Editing a minibinder against the putative hydrolase H131_17616

An aspartate in a loop of the target offered its negative charge to a row of arginines on the binder, making it the most distinctive residue of the site. The target was the putative metal-dependent hydrolase H131_17616, possibly just one domain of it, and the binder was a 74-residue miniprotein. Every structure and outcome described here came from a computer prediction, not from an experiment.

Target sequence: MNDIRYPIGQFRFPEVTTAQQVREWMEDIRLLPRQLAETLGGASEQSLAKSYRENGWTVSQLVHHIADSHMNSYIRFKLALTEDTPTIKPYNEEDWARLPDCEVPVATSYKMIESLHERWVYLLTSLTEQQLQRAFNHPDSGLMTLVKALALYAWHGKHHLAHIQNALSN

Starting design: VSDFSDDDDELNALLLSAFAALLAEAEDGDSEELERLAEALGRFLIERAEGNSKLRRKLRRVAAAHGFVVVFPP

Predicted complex (target, then binder):
């Protein structure tokens, strides 16, 4: 299957989760900032304007999106840990990507991702199994447990990292 | 601009209904063939939803009712 839109496949949440798998997802979150830095290292402004597919987002847009998306996810984790199944507000990813602050250098969003993931991993590694079963309600996606959100965002980071790597290989 | 949105809304509703039905049948464990068909229709709907935030929200809701999370390509 040659689907450039899903370079590591679509997200799938396993029927049964193991403690090892949860640790692997936390490690995926921990590794993403360094993997981004290595992938982006020395990329020219021309390279940052490349896209992984026709009419797809550029490398710059993907980096800014990771910052926006993971910031929202981190906030949702904290809401679910401090409130009883809170309803979160979804956002329009395309509208956010078109805002003028997405025109700043990718280094700005990289610094956000780096600091955010440091705090996020510290939080994740402190959680009990029971805390990972807490949830938030997404108006479109329904109930989301924190363990499912952890799996989703471990995949999401690798998913967009692959988009960036493919765009830079063009 | 165009009334395509009304015709598209009816067709999109039909496609989403078919997708929901396939997901429900695949959950019953009827066959791997139904799972493959549901996946194919899901990929088709993801592509069809390009630039259509209304269809994306509805597709996300249908998938979520059956335990799936859909992430749309940027």

That aspartate was Asp140, and against it lay Arg57, Arg60 and Arg61 of the binder's third helix. The second helix ran past the target's N-terminal loop. The binder's tail, from Val69 to Pro74, stretched from the target's Phe11 and Leu152, over Trp155, to Trp57. Each variant was made from the best design so far and compared with it.

The first variant changed the binder's Ser53 to Tyr, at the start of the third helix, where the serine only grazed the target's Asn92. Scored against the target, it gave a predicted gain in affinity. Tyr53 lay against the target's Tyr91 and Asn92, and the binder's Arg57 gained a salt bridge to Asp140. The broad ring probably covered a stretch of loop that serine was too short to reach. The edit was carried forward.

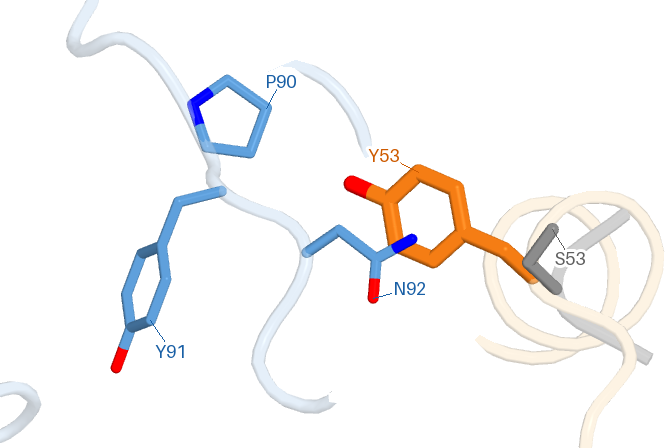
Ser53 to Tyr beside the target's Pro90, Tyr91 and Asn92, with the old side chain in gray, the new one in orange and target residues in blue. Only one of the repeated predictions is pictured each time, with dashes for its possible hydrogen bonds; the text follows the consensus of the predictions, so the two can differ.

Next, Tyr53 to His was paired with Pro74 to Asn. The tyrosine had rested on the target's Tyr91 and Asn92. The terminal proline had made backbone hydrogen bonds to the target's Tyr52 and Arg53 and nestled against Tyr52, Trp57, Leu62, His160 and His163. Predicted binding strength seemed far lower than for the best design so far. The variant could not be placed reliably on the target, so there were no new contacts to read. Both edits reduced nonpolar surface, but either could have been responsible, and neither was kept.

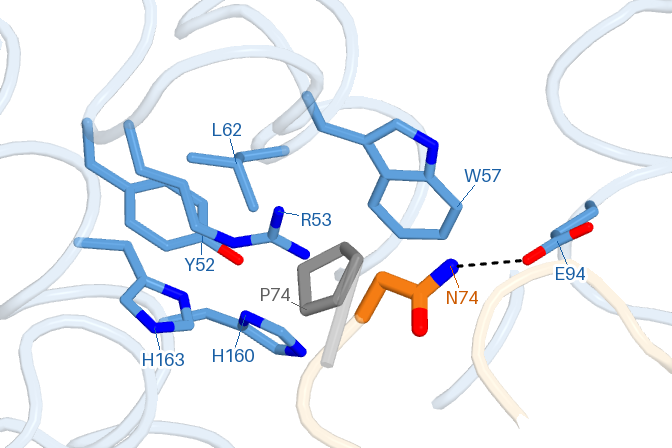
Pro74 to Asn, shown with the target's Tyr52, Arg53, Trp57, Leu62, His160 and His163.

Glu47 to Gln, in the second helix, came with Arg60 to His. The glutamate had brushed the target's Arg5, and the arginine had leaned on Asp140. The computed outcome was negative for binding. Both new residues kept those contacts, while the binder's Gly51 gained a backbone hydrogen bond to the target's Glu94 and Arg56 settled against the same glutamate. Each edit removed a charge near an opposite one, which may have outweighed these additions. Both were dropped.

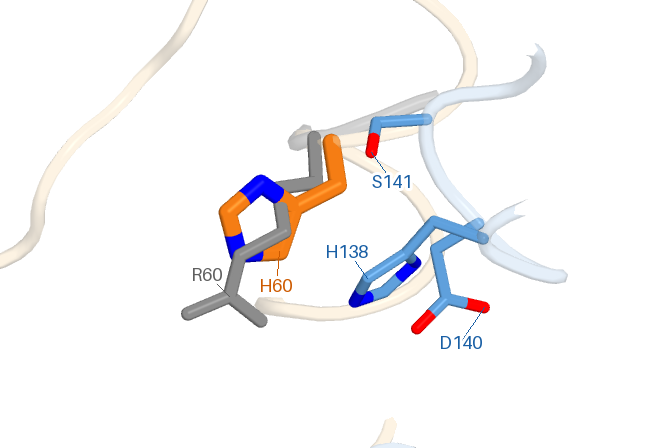
Arg60 to His near the target's His138, Asp140 and Ser141.

Another variant combined Tyr53 to Gln with Arg57 to Glu, replacing the ring on the target's Tyr91 and Asn92 and an arginine paired with Asp140. For this variant, the predicted affinity declined steeply. No trustworthy model of the complex emerged. A carboxylate facing Asp140 would be expected to repel it, though the loss of the ring could have mattered too. The pair was discarded.

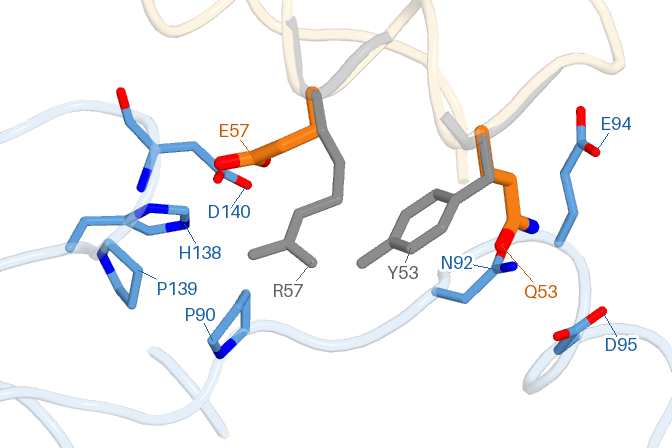
Tyr53 to Gln and Arg57 to Glu, laid onto the earlier design's pose, near the target's Pro90, Asn92, Glu94 and Asp140.

Val69 to Ile and Pro74 to Gln both altered the tail. The valine had touched the target's Phe11 and Leu152, and the proline had sat among Tyr52, Trp57 and their neighbours. The predicted consequence was that binding improved. Ile69 kept valine's partners and also reached Met144 and Lys148. Gln74 gave up much of proline's packing but stayed on Trp57, kept the backbone hydrogen bond to Arg53, and added a backbone-to-backbone bond with Trp57 and a hydrogen bond to Glu93. Fuller nonpolar packing at 69 and new hydrogen bonding at 74 were both plausible causes, and both edits were carried forward.

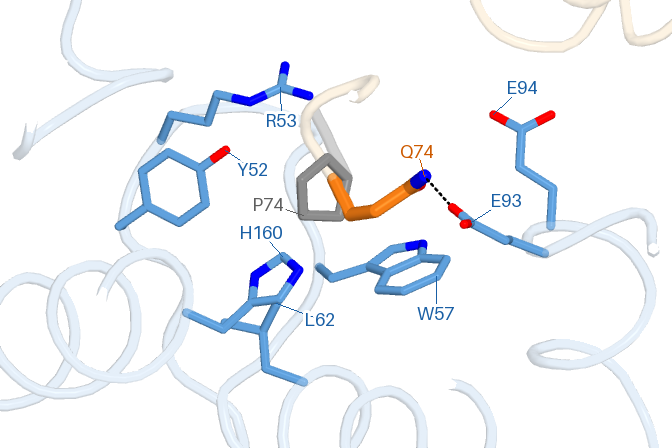
Pro74 to Gln among the target's Tyr52, Arg53, Trp57 and Glu93.

Ala20 to Asp and Asp28 to Glu lay in the first helix, where neither original residue had any lasting contact with the target. The variant showed a predicted loss in affinity. The new residues made no steady contact either, although the binder's Ile69 lost touch with the target's Lys148. The contacts hardly explained the result. Aspartate suits a helix less well than alanine, so the fold itself may have suffered. Neither edit stayed.

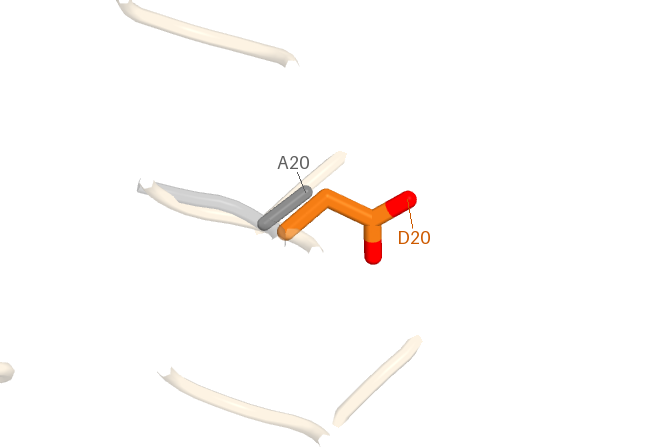
Ala20 to Asp, with no target residue close enough to be drawn.

Pro73 to Met was tried alone, at a tail position resting on the target's Arg5 and Tyr6. Modelled binding strength seemed much lower than for the best design so far. Met73 kept both partners and added Tyr52. Elsewhere, the binder's Glu47 paired with Arg5, Arg56 hydrogen-bonded to Asn92, and Gln74 gained a backbone bond to Tyr52 but lost its bond to Glu93. Added contacts were thus no guarantee of a better prediction. Proline restricts the backbone, and that stiffness probably helped position the end of the tail. Pro73 was retained.

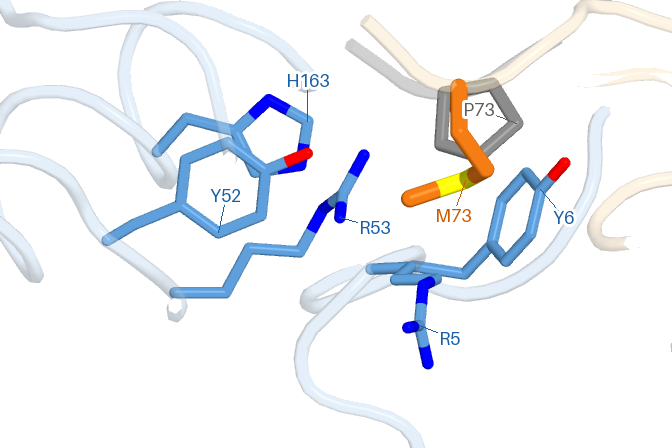
Pro73 to Met beside the target's Arg5, Tyr6 and Tyr52.

Glu47 to Arg reversed the charge of a residue that lightly touched the target's Arg5. Against the best design so far, the computed outcome was unfavorable for binding. Arg47 pressed against Arg5, bringing like charges together. Repulsion was the likely cost, and the earlier variant with neutral Gln47 also fit a preference for an acid here. The glutamate stayed.

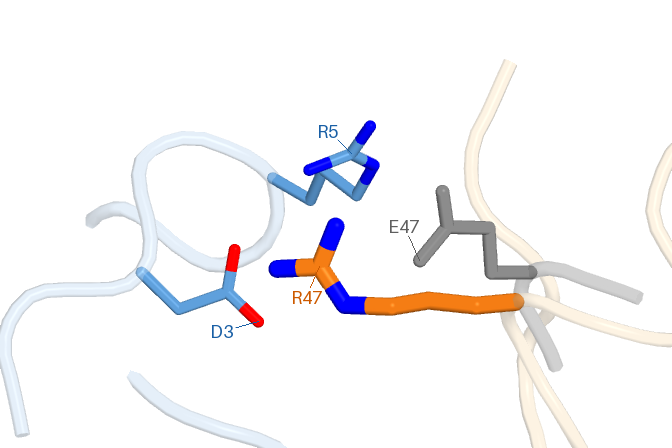
Glu47 to Arg near the target's Asp3 and Arg5.

Gly51 to Thr was then combined with Pro73 to Trp. The glycine, in the loop between the second and third helices, had made a backbone hydrogen bond to the target's Glu94, and the proline had lain on Arg5 and Tyr6. The expected affinity fell sharply. The prediction found no dependable placement for the binder. Branched threonine may not have fitted a turn made with glycine, but losing Pro73 had already been costly by itself, so Thr51 could not be judged. Both edits were set aside.

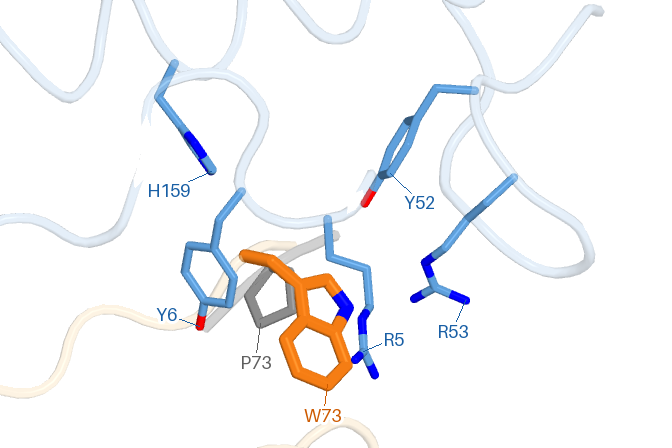
Pro73 to Trp, shown with the target's Arg5, Tyr6, Tyr52, Arg53 and His159.

Asn52 to Glu accompanied Pro73 to Glu. The asparagine had only skimmed the target's Glu94, while the proline still met Arg5 and Tyr6. In the prediction, binding worsened greatly. Again the binder's position on the target was uncertain. Glu52 may have been repelled by Glu94, and a flexible acid at 73 would have lacked proline's stiffness. Neither was adopted.

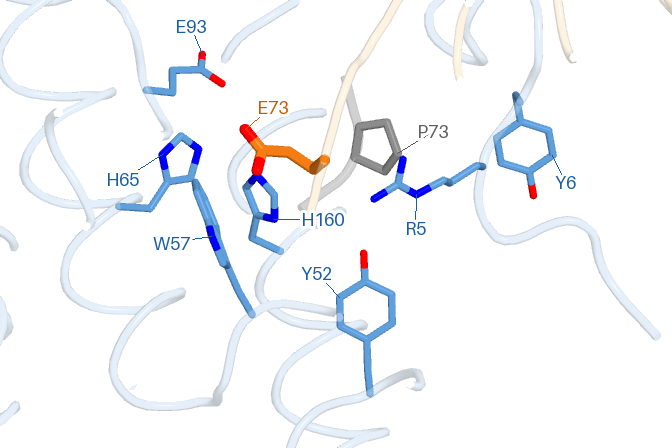
Pro73 to Glu, shown with the target's Arg5, Tyr6, Tyr52, Trp57 and Glu93.

Arg43 to Asp, in the second helix, was paired with Arg56 to Lys, in the third. Arg43 had made glancing contact with the target's Asp3, Arg5 and Gln10, and Arg56 had lain along Glu94 in a salt bridge. Scored against the target, the variant brought a predicted gain in affinity. Asp43 hydrogen-bonded to Gln10, and Lys56 kept the salt bridge without the packing. The new bond and the removal of a positive charge near Arg5 may have helped, though the lysine's share was unknown. Both edits were carried forward.

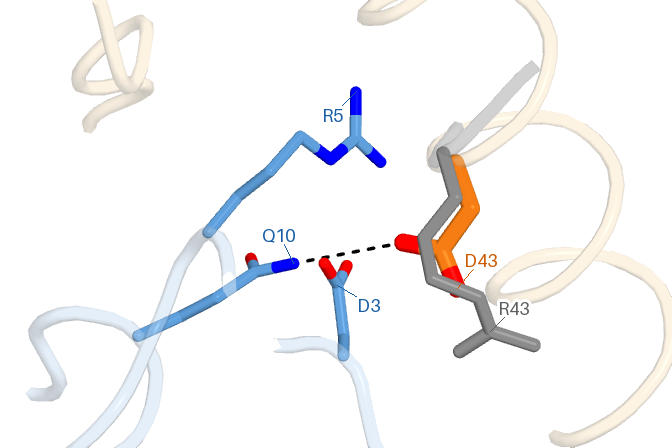
Arg43 to Asp near the target's Asp3, Arg5 and Gln10.

Ile46 to Trp enlarged a second-helix residue that was by then in only light contact with the target's Arg5, Tyr6 and Gln10. Predicted binding strength seemed far below that of the best design so far. Trp46 lay on Tyr6 and hydrogen-bonded to it, but the binder's Asp43 lost its bond to Gln10. The site probably suited a compact nonpolar side chain, and the large ring may have nudged the helix out of place. Ile46 remained.

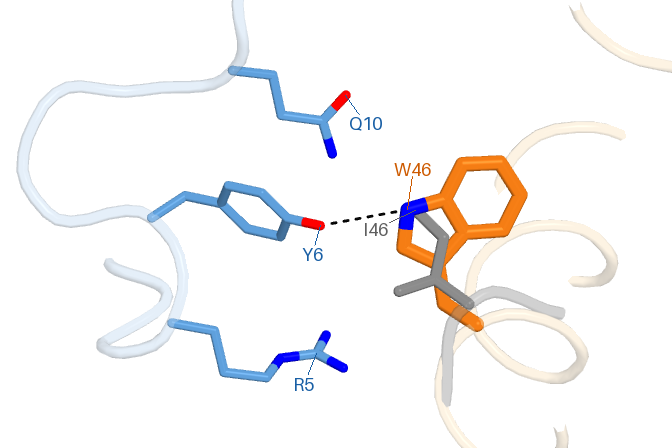
Ile46 to Trp beside the target's Arg5, Tyr6 and Gln10.

Lys56 to Asn came with Gln74 to Tyr. The lysine had paired with the target's Glu94, and the glutamine had bonded to Arg53, Trp57 and Glu93. The computed outcome was about flat for binding. Asn56 had no persistent partner. Tyr74 kept the bonds to Trp57 and Glu93, traded the backbone bond to Arg53 for one to Tyr52, and spread over Trp57, Glu93 and Glu94. The binder's Arg60 also gained a salt bridge to Glu93, and Pro73 a backbone hydrogen bond to His159. These gains may have offset the lost salt bridge at 56. The best design so far was unchanged.

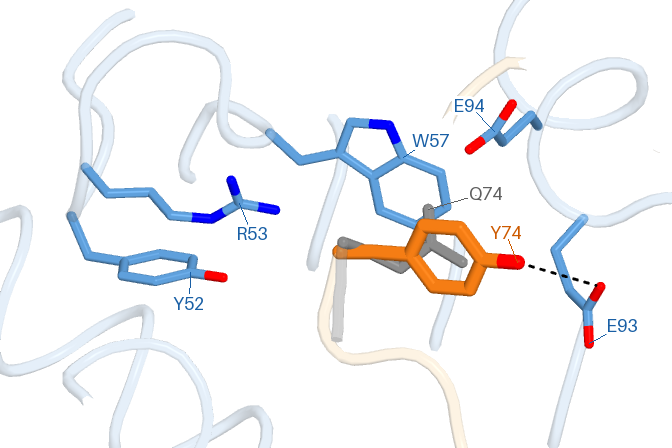
Gln74 to Tyr among the target's Tyr52, Arg53, Trp57, Glu93 and Glu94.

Ile46 to Lys was joined by Phe72 to Met in the tail. The isoleucine had brushed the target's Arg5, Tyr6 and Gln10, and the phenylalanine had grazed Tyr6. For this variant, the modelled affinity declined markedly. Lys46 hydrogen-bonded to Gln10, Met72 lightly touched Tyr6 and His159, and Pro73 gained a backbone bond to His159, but the binder's Lys56 lost its salt bridge to Glu94. A positive charge near Arg5 may have been unwelcome, or either original residue may have supported the binder's own fold. Both edits were rejected.

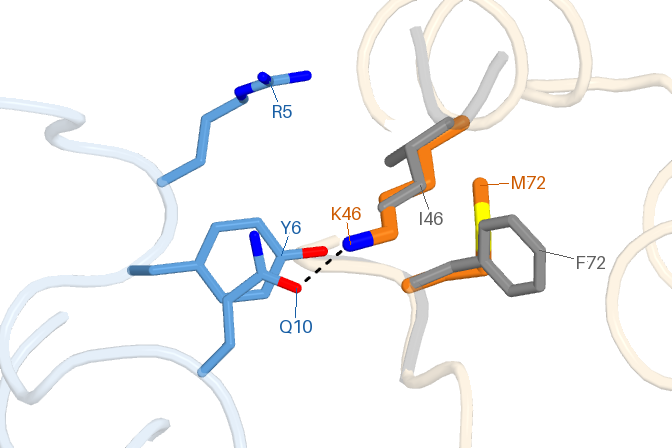
Ile46 to Lys and Phe72 to Met, with the target's Arg5, Tyr6 and Gln10.

Ile46 to Gln was tested with Arg57 to Lys. The isoleucine sat loosely against the target's N-terminal loop, and the arginine lay against Asp140 in a salt bridge. The prediction was that binding worsened. Gln46 hydrogen-bonded to Tyr6, and Lys57 preserved the arginine's contacts, so the contacts showed no obvious defect. Every replacement at 46 had made a hydrogen bond in a poorer variant, suggesting that isoleucine's nonpolar shape mattered more, although lysine might also have held Asp140 less well. Neither edit was kept.

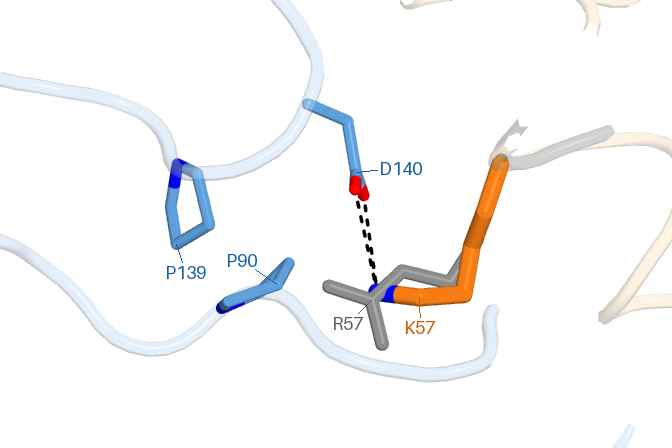
Arg57 to Lys near the target's Pro90, Pro139 and Asp140.

Gln74 to His replaced the terminal residue, which rested on the target's Trp57 and bonded to Arg53, Trp57 and Glu93. Scored against the target, the variant gave a predicted gain in affinity. His74 lost the backbone bond to Arg53 but kept the other two and fitted against Trp57, His65 and Glu93. Its ring probably added packing while still supplying a hydrogen bond, much as tyrosine had. The edit was kept.

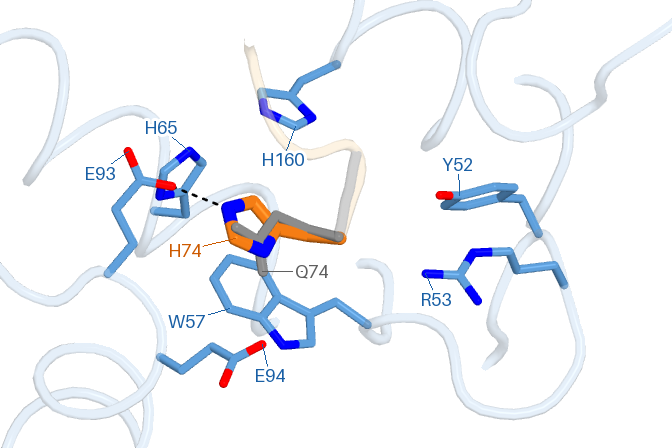
Gln74 to His among the target's Arg53, Trp57, His65 and Glu93.

That variant was the best overall, with a confidently modelled interface and far better predicted binding than the starting design. It carried Arg43 to Asp, Ser53 to Tyr, Arg56 to Lys, Val69 to Ile and Pro74 to His.

Final design: VSDFSDDDDELNALLLSAFAALLAEAEDGDSEELERLAEALGDFLIERAEGNYKLKRKLRRVAAAHGFIVVFPH

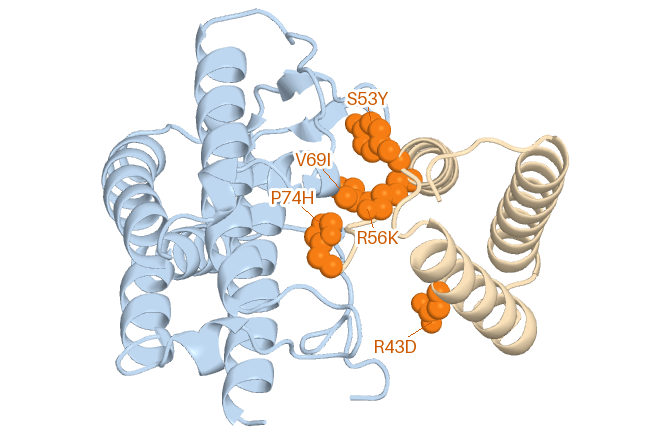
The whole final complex, with the target in pale blue, the binder in pale orange and the side chains that differ from the start as orange spheres.

For this target, the predictions favored positive side chains on the third helix, with Arg57, Arg60 and Arg61 facing Asp140 and Lys56 facing Glu94. Nearby, they favored tyrosine at 53 to cover the target's Tyr91 and Asn92. The best design also kept Glu50 paired with the target's Arg53, and Gly51 bonded through its backbone to Glu94. On the second helix, it had a compact nonpolar Ile46 against Tyr6, an acid at 47 near Arg5, and Asp43 bonded to Gln10, despite the like charge of the target's Asp3 close by.

In the tail, the predictions favored nonpolar Ile69 against the target's Phe11, Met144 and Leu152, with the untested Val71 on Trp155. They favored a rigid Pro73 over Arg5 and Tyr6, and at 74 a ring such as histidine that could both lie on Trp57 and hydrogen-bond to Glu93. They most clearly disfavored replacing Pro73, putting a bulky ring at 46 and placing arginine at 47. On the weaker evidence of paired edits, they also argued against polar residues at 46, an acid facing Asp140 and giving up Tyr53.